# Substitutions in a nanobody against archaeal ribonuclease P protein component 1

The target is ribonuclease P protein component 1 from Archaea: MHELTGLRVRVVLATDGGMIGMEGTVMNETRETLVIEDGHERIVPKRGTTFEFTLDDGSTSVLEGDAIAYRPEDRIKRAGDHRRRSRG

The starting nanobody, numbered sequentially like the target: QVQLQESGGGLVQAGGSLRLSCAASGSTSSILIVGWYRQAPGKEREQVAGIDRAGITGYADSVKGRFTISRDNDTVYLQMNSLKPEDTAVYYCAALAKSPRNPSLSVYYWGQGTQVTVSS

The two are predicted to dock like this:
Amino acid sequence: MHELTGLRVRVVLATDGGMIGMEGTVMNETRETLVIEDGHERIVPKRGTTFEFTLDDGSTSVLEGDAIAYRPEDRIKRAGDHRRRSRG
Amino acid sequence: QVQLQESGGGLVQAGGSLRLSCAASGSTSSILIVGWYRQAPGKEREQVAGIDRAGITGYADSVKGRFTISRDNDTVYLQMNSLKPEDTAVYYCAALAKSPRNPSLSVYYWGQGTQVTVSS
């Protein structure tokens, strides 16, 4: 899962209590933040926040924001160029 | 694969305190986050607090400073102080856990709920 933009997201744990239970659609992503919209855009820091994403097939996946912050935003361009698993 | 049992609800005067308990059993090692949710009549269910395996906690603004979530092994507690009539609701414990079929995915398990009523 490399692209989060467009996915439904919910904040399931946050050190900033104003964010817990927030949900919406990911509109943008930076190295340090997600921009989430639910009628209003909110900039949510990745560090200290745990996110639940709803995938295209309706299943959900949980990612810790610390795990997706500070990583080199490589990311593999559309997996077709370098098929080998490039992150472990 | 996870069962949750809430206890500790009841009737209390405004300004009072209650302590809710959520005992988890079954595949408890799959649990990532335990949260407390509440639903008042005619309102949507809202998350009020959560705690992960590392002990990191989070609270909704409406309860911050008054409620404290904690964990002792497979039992999660919600200490509710300075209760207000607007805290009246059915409180649910929920576990967000790794899916048994695919550990990269998550599922929720819910308790049956416990009523909290705060009177003036």

All structures and binding effects here are model predictions, and experiments might show something different.

## Design 1: D52N+I56T

In the binder's CDR2, D52 rests against target L13, with its negative charge near target E64. I56 only grazes target L13 and T15. The way I see it, D52N+I56T is a predicted gain for binding, and it becomes the incumbent, the best design so far.

Both N52 and T56 lie against target L13. Asparagine keeps roughly the shape of aspartate without its charge, which probably relieves repulsion from E64, though either substitution could be responsible.

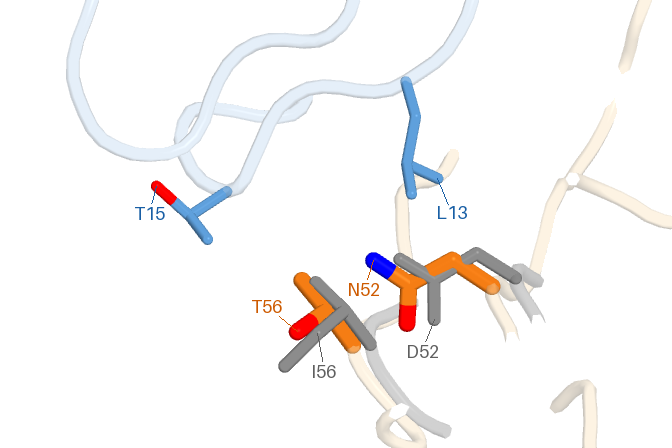
D52N+I56T near target L13 and T15, with old side chains in gray, new ones in orange and target residues in blue. In every panel, a dashed line is a polar contact in that particular model; the text counts only contacts that most of the models share.

## Design 2: I33F+G50E+I51A

I33 in CDR1 sits against target V12, L13 and T50, while G50 and I51 in CDR2 brush target L13. Judged against the incumbent, this variant's predicted hold on the target is far looser, and it is discarded.

No reliable pose emerges, so the new contacts are unknown. A bulky ring and a new charge may both be hard to accommodate beside this largely nonpolar patch.

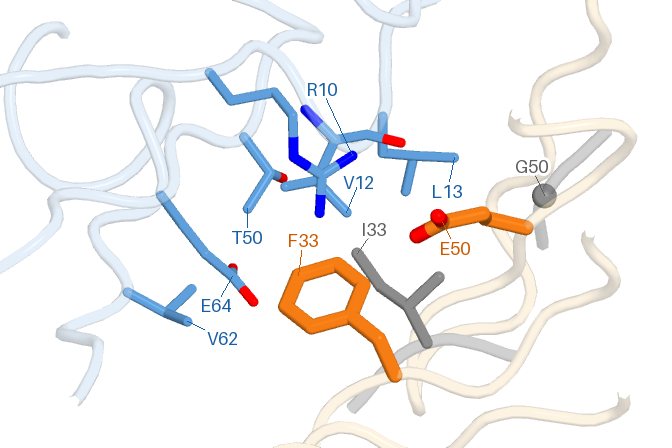
I33F and G50E with target R10, V12, L13, T50, V62 and E64.

## Design 3: I51F+T56Q+Y108S

Binder I51 skims target L13, and T56 leans on it. In CDR3, Y108 hydrogen-bonds to target R10 and E52 and lies against the latter. It seems that I51F+T56Q+Y108S, placed in the incumbent, is strongly unfavorable to predicted binding, so it is dropped.

The complex cannot be modelled with confidence. Serine is probably too short to reach the tyrosine's partners, but the CDR2 substitutions may share the blame.

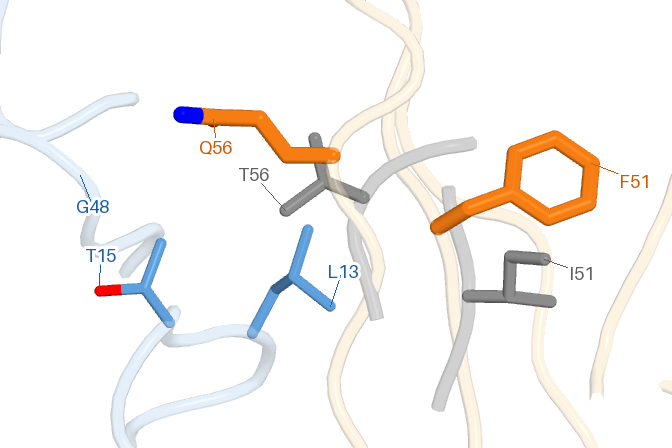
T56Q and I51F with target L13, T15 and G48.

## Design 4: I33L+G55D+Y59H

Binder I33 contacts target V12, L13 and T50. In CDR2, G55 has no lasting contact, and Y59 lightly touches target G17 and I20. The variant's predicted engagement with the target likely intensifies, and all three substitutions are carried forward.

L33 rests on target V12 alone, D55 still has no steady partner, and H59 grazes target A14, G17 and I20. Leucine preserves nonpolar character at 33, but these contacts do not explain the gain.

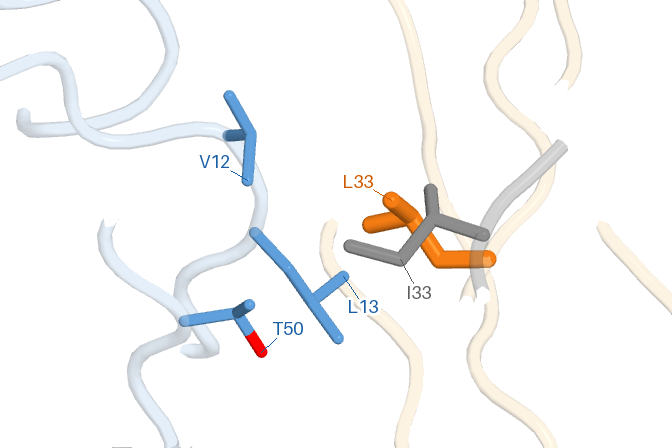
I33L with target V12, L13 and T50.

## Design 5: L96F

L96 in CDR3 lies against target V62. The way I see it, L96F is a predicted loss for binding, and the incumbent keeps its leucine.

The ring reaches target V12 as well as V62, but binder S106 loses a hydrogen bond to target T60. In this setting, the extra bulk may disturb the rest of CDR3 at a cost that outweighs the added contact.

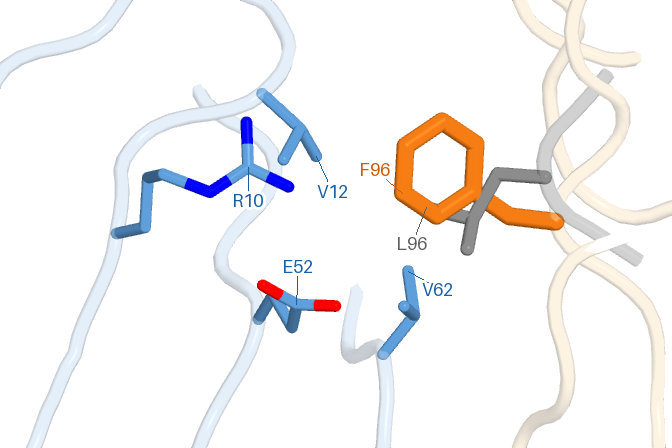
L96F with target R10, V12, E52 and V62.

## Design 6: I51F+L96Y+L105I

Binder I51 has marginal contact with target L13. In CDR3, L96 meets target V62 and L105 meets target S59. Judged against the incumbent, the variant's computed hold is much looser, and none of these substitutions is kept.

There is no dependable pose to inspect. Tyrosine could crowd CDR3, as phenylalanine may have done in design 5, while bringing a hydroxyl to a nonpolar surface. Its effect cannot be separated from the other two.

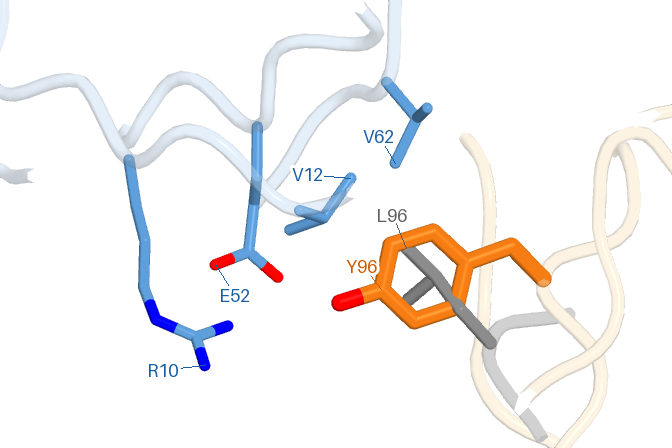
L96Y with target R10, V12, E52 and V62.

## Design 7: Y108R

In the incumbent, Y108 hydrogen-bonds to target R10 and rests against target E52. It seems that Y108R is favorable to predicted binding, and this variant becomes the incumbent.

R108 forms a salt bridge with target E52, which apparently outweighs having a like charge near target R10. Binder L96 now touches E52 too, and framework D61 gains a backbone-to-backbone hydrogen bond with target G17.

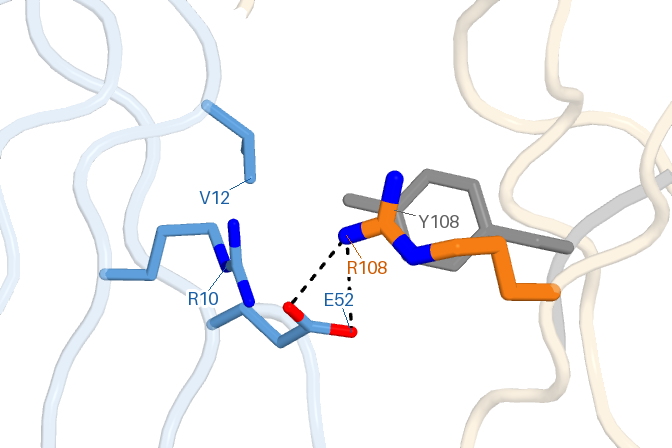
Y108R with target R10, V12 and E52.

## Design 8: L96F

With arginine at 108, binder L96 contacts target V12, E52 and V62. The L96F variant's modelled engagement likely intensifies, so F96 is carried forward.

The ring covers the same residues. Binder L33 gains contact with target T50, and S106 with target S61 and V62, although T56 leaves target L13 and D61 loses its hydrogen bonds to target G17 and G18.

Only Y108R distinguishes this design from design 5. Flexible arginine may leave room for a ring that tyrosine did not, so a substitution's value can depend on its neighbors.

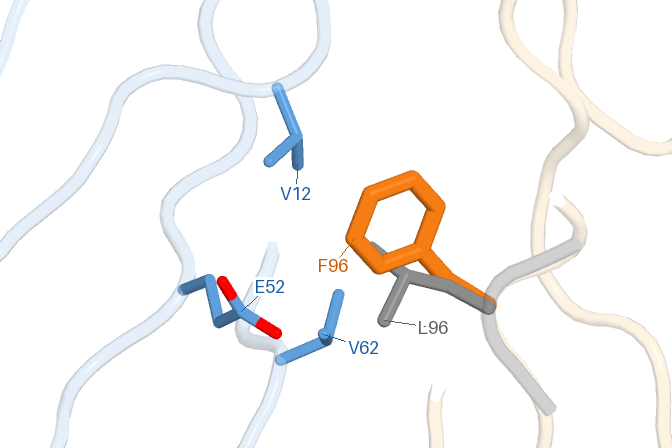
L96F with target V12, E52 and V62.

## Design 9: S104Q

S104 in CDR3 hydrogen-bonds through its backbone to target S61. The way I see it, S104Q is a non-event for predicted binding, and the incumbent stays.

Q104 makes the same bond. Because the backbone supplies the contact, the choice between these side chains probably matters little.

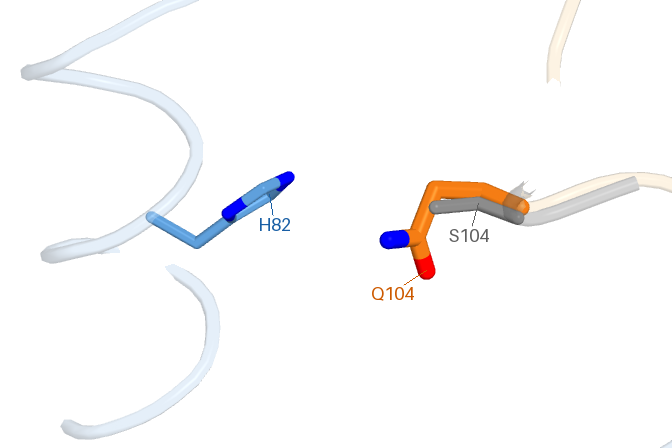
S104Q near target H82, with the old binder laid onto the new pose.

## Design 10: N52Q

Binder N52 sits against target L13. Judged against the incumbent, the N52Q variant's predicted hold is looser, so asparagine remains.

Q52 keeps the L13 contact, reaches target E64 and hydrogen-bonds to target T50, while binder L33 also meets L13. These added contacts do not account for the loss. One possibility is that ordering a longer polar side chain and stripping away its water costs more than it returns.

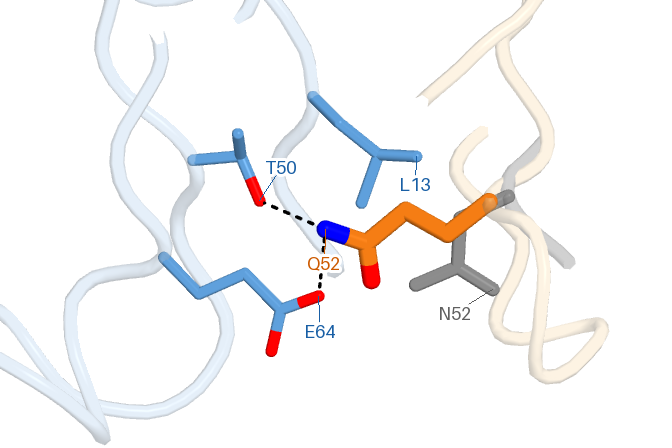
N52Q with target L13, T50 and E64.

## Design 11: G50M+G58A

In CDR2, G50 just brushes target L13, and G58 skims target L13, A14, T15 and I20. It seems that G50M+G58A is highly unfavorable to modelled binding, and both glycines stay.

M50 presses against target V12 and L13, and A58 against L13 and I20. Meanwhile, binder L33 loses target T50 and D61 loses target G17. One or both glycines may be what lets the surfaces approach closely, so that added side chains act as wedges.

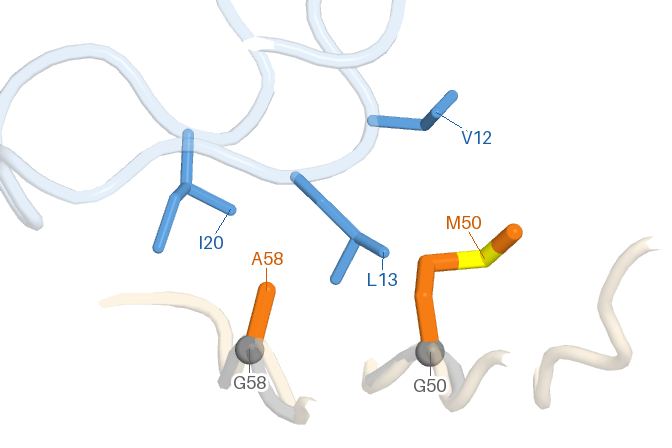
G50M+G58A with target V12, L13 and I20, the old binder laid onto the new pose.

## Design 12: S106N

Binder S106 hydrogen-bonds to target T60 through both backbone and side chain, and lies against target S61 and V62. The S106N variant's predicted engagement likely fades, and serine is retained.

N106 keeps the backbone bonds, but its side chain bonds to the backbone of target V62 instead of to T60. Binder L33 loses target T50, while D61 regains its bond to target G18. Serine's short hydroxyl probably fits this target strand better than a longer amide does.

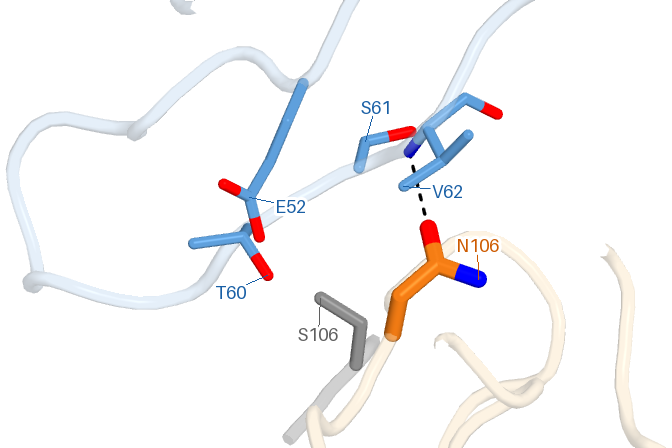
S106N with target E52, T60, S61 and V62.

## Design 13: L33N+I51R+S104N

Binder L33 rests on target V12 and T50, I51 grazes target L13, and the S104 backbone bonds to target S61. The way I see it, L33N+I51R+S104N is a large predicted loss for binding, and it is set aside.

N33 only skims target V12, L13 and T50, while R51 and N104 keep their predecessors' contacts. Binder S106 trades its side-chain bonds to target T60 for one to the V62 backbone, and N52 gains a bond to target E64. Lost nonpolar contact at 33 is a plausible cause, though arginine at 51 could also unsettle CDR2.

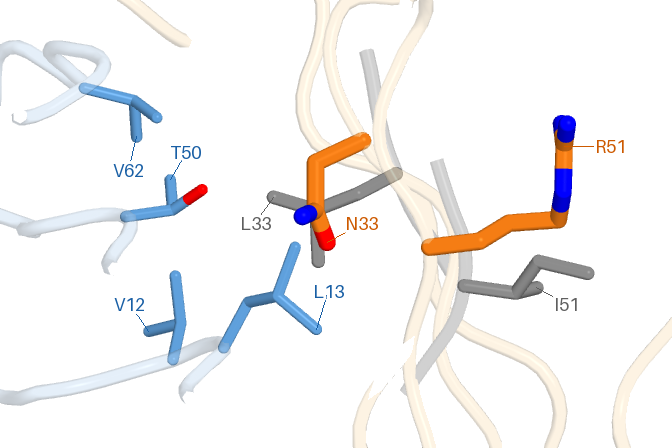
L33N and I51R with target V12, L13, T50 and V62.

## Design 14: I51F+R108N

Binder I51 lightly touches target L13, and R108 forms its salt bridge with target E52, near target R10. Judged against the incumbent, the variant's expected hold is looser, and the pair is not adopted.

F51 still only grazes L13, and N108 offers E52 a neutral hydrogen bond. Binder L33 gains contact with L13, Q47 bonds to the target G21 backbone, and N52 bonds to target E64. These additions may not make up for the salt bridge, although I51F could also carry a cost.

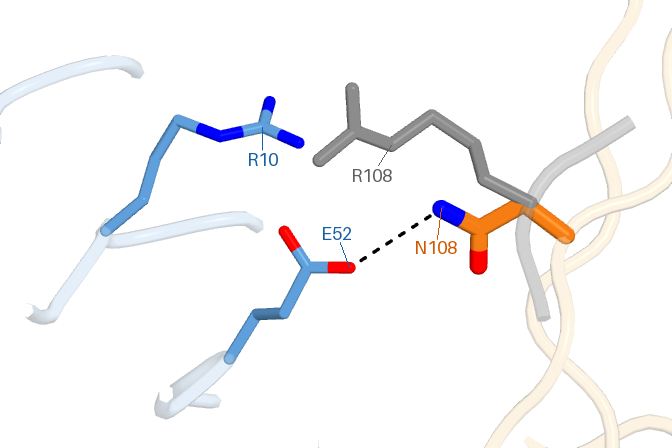
R108N with target R10 and E52.

## Design 15: T57N

T57 in CDR2 makes glancing contact with target L13, A14 and T15. It seems that T57N is inconsequential for predicted binding, so the incumbent is unchanged.

N57 brushes the same residues. Exchanging one small polar side chain for another probably does little at such a loose contact.

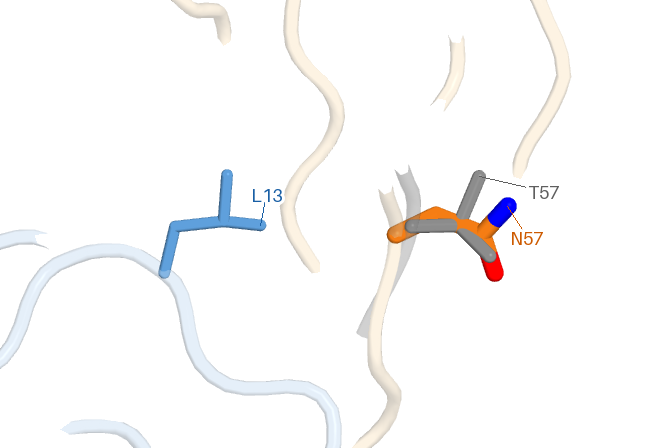
T57N beside target L13.

## Design 16: G50Y+N52Y+R108H

Binder G50 skims target L13, N52 rests on it, and R108 pairs with target E52. The variant's computed engagement likely fades sharply, and it is discarded.

The model finds no trustworthy pose. Two tyrosines may overfill the space around L13, and histidine, shorter and mostly uncharged, is unlikely to reproduce the salt bridge. Their individual effects are unknown.

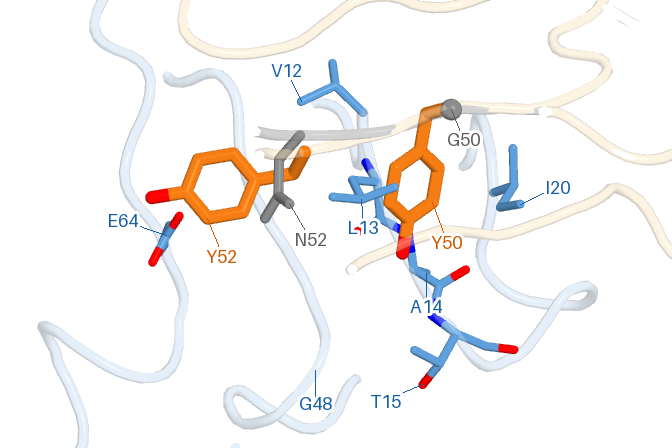
N52Y and G50Y with target V12, L13, A14, T15, I20, G48 and E64, the variant laid onto the earlier design's pose.

## Design 17: I51Y+L105N+S106D

Binder I51 brushes target L13, L105 lies against target S59, and S106 bonds to target T60 while touching S61 and V62. The way I see it, I51Y+L105N+S106D is a major predicted loss for binding, so the incumbent stands.

Y51 and N105 keep the old contacts. D106 retains the backbone pairing with T60 but loses the other bonds to it, bonding to the V62 backbone instead. Binder L32 loses target V62, and S104 loses its bond to target S61. CDR3 appears to sit less well along the target strand, despite new contacts from binder L33 and T56 to target L13 and from N52 to target T50. No single substitution can be blamed.

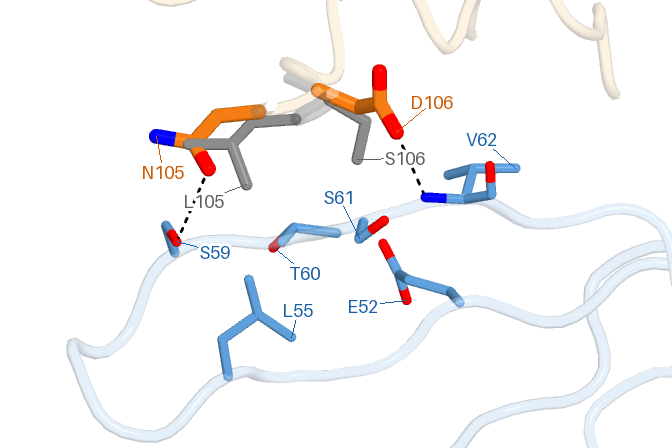
S106D and L105N with target E52, L55, S59, T60, S61 and V62.

## Design 18: K98R+R108W

K98 in CDR3 has no stable contact with the target, while R108 bridges to target E52, close to target R10. Judged against the incumbent, the variant's predicted hold is far looser, and neither substitution is kept.

The pose is too uncertain to read. Tryptophan cannot form the salt bridge and may crowd binder F96, though an effect of K98R cannot be excluded.

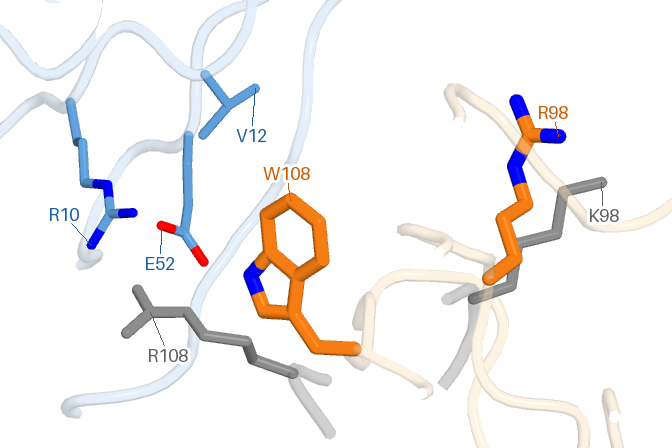
K98R+R108W with target R10, V12 and E52.

## What the predictions favor against this target

The best overall is design 8, which carries I33L+D52N+G55D+I56T+Y59H+L96F+Y108R. It has a confidently modelled interface and is predicted to bind far better than the starting nanobody.

Its sequence is: QVQLQESGGGLVQAGGSLRLSCAASGSTSSILLVGWYRQAPGKEREQVAGINRADTTGHADSVKGRFTISRDNDTVYLQMNSLKPEDTAVYYCAAFAKSPRNPSLSVRYWGQGTQVTVSS

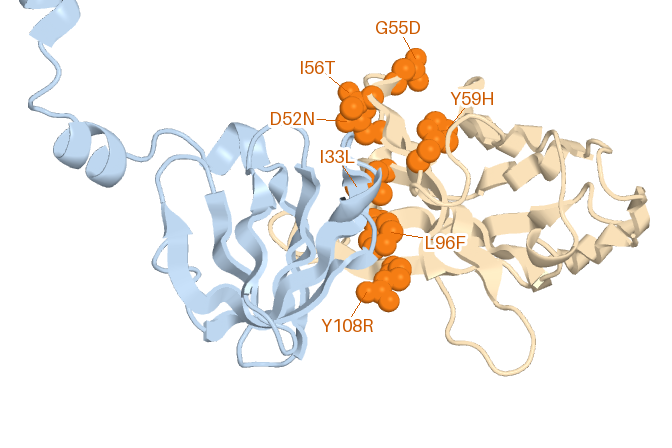
The whole final complex, with the target in pale blue, the binder in pale orange and side chains that differ from the start as orange spheres.

The predictions favor nonpolar cover for target V12 and V62, supplied by binder L32, L33 and F96. They also favor arginine at binder 108, paired with target E52 despite the nearby R10. Phenylalanine at 96 helps with that arginine present and hurts with tyrosine there.

Binder residues 104 to 106 follow the target strand from S59 to V62. Serine is preferred at 106, where its hydroxyl bonds to target T60, whereas 104 contributes its backbone and tolerates glutamine. In the framework, Q47 bonds to the target V12 backbone and rests against target I20.

Around target L13, the predictions favor a close fit, with compact, neutral asparagine at binder 52 and glycines at 50 and 58. Every design that replaces those glycines or I51 fares worse, though always with several substitutions at once.

The changes to avoid, on these predictions, are added bulk near target L13, longer side chains at binder 52 or 106, loss of the salt bridge at 108, and probably a polar residue at 33. Extra contacts alone are a poor guide, especially when they come at the expense of existing ones.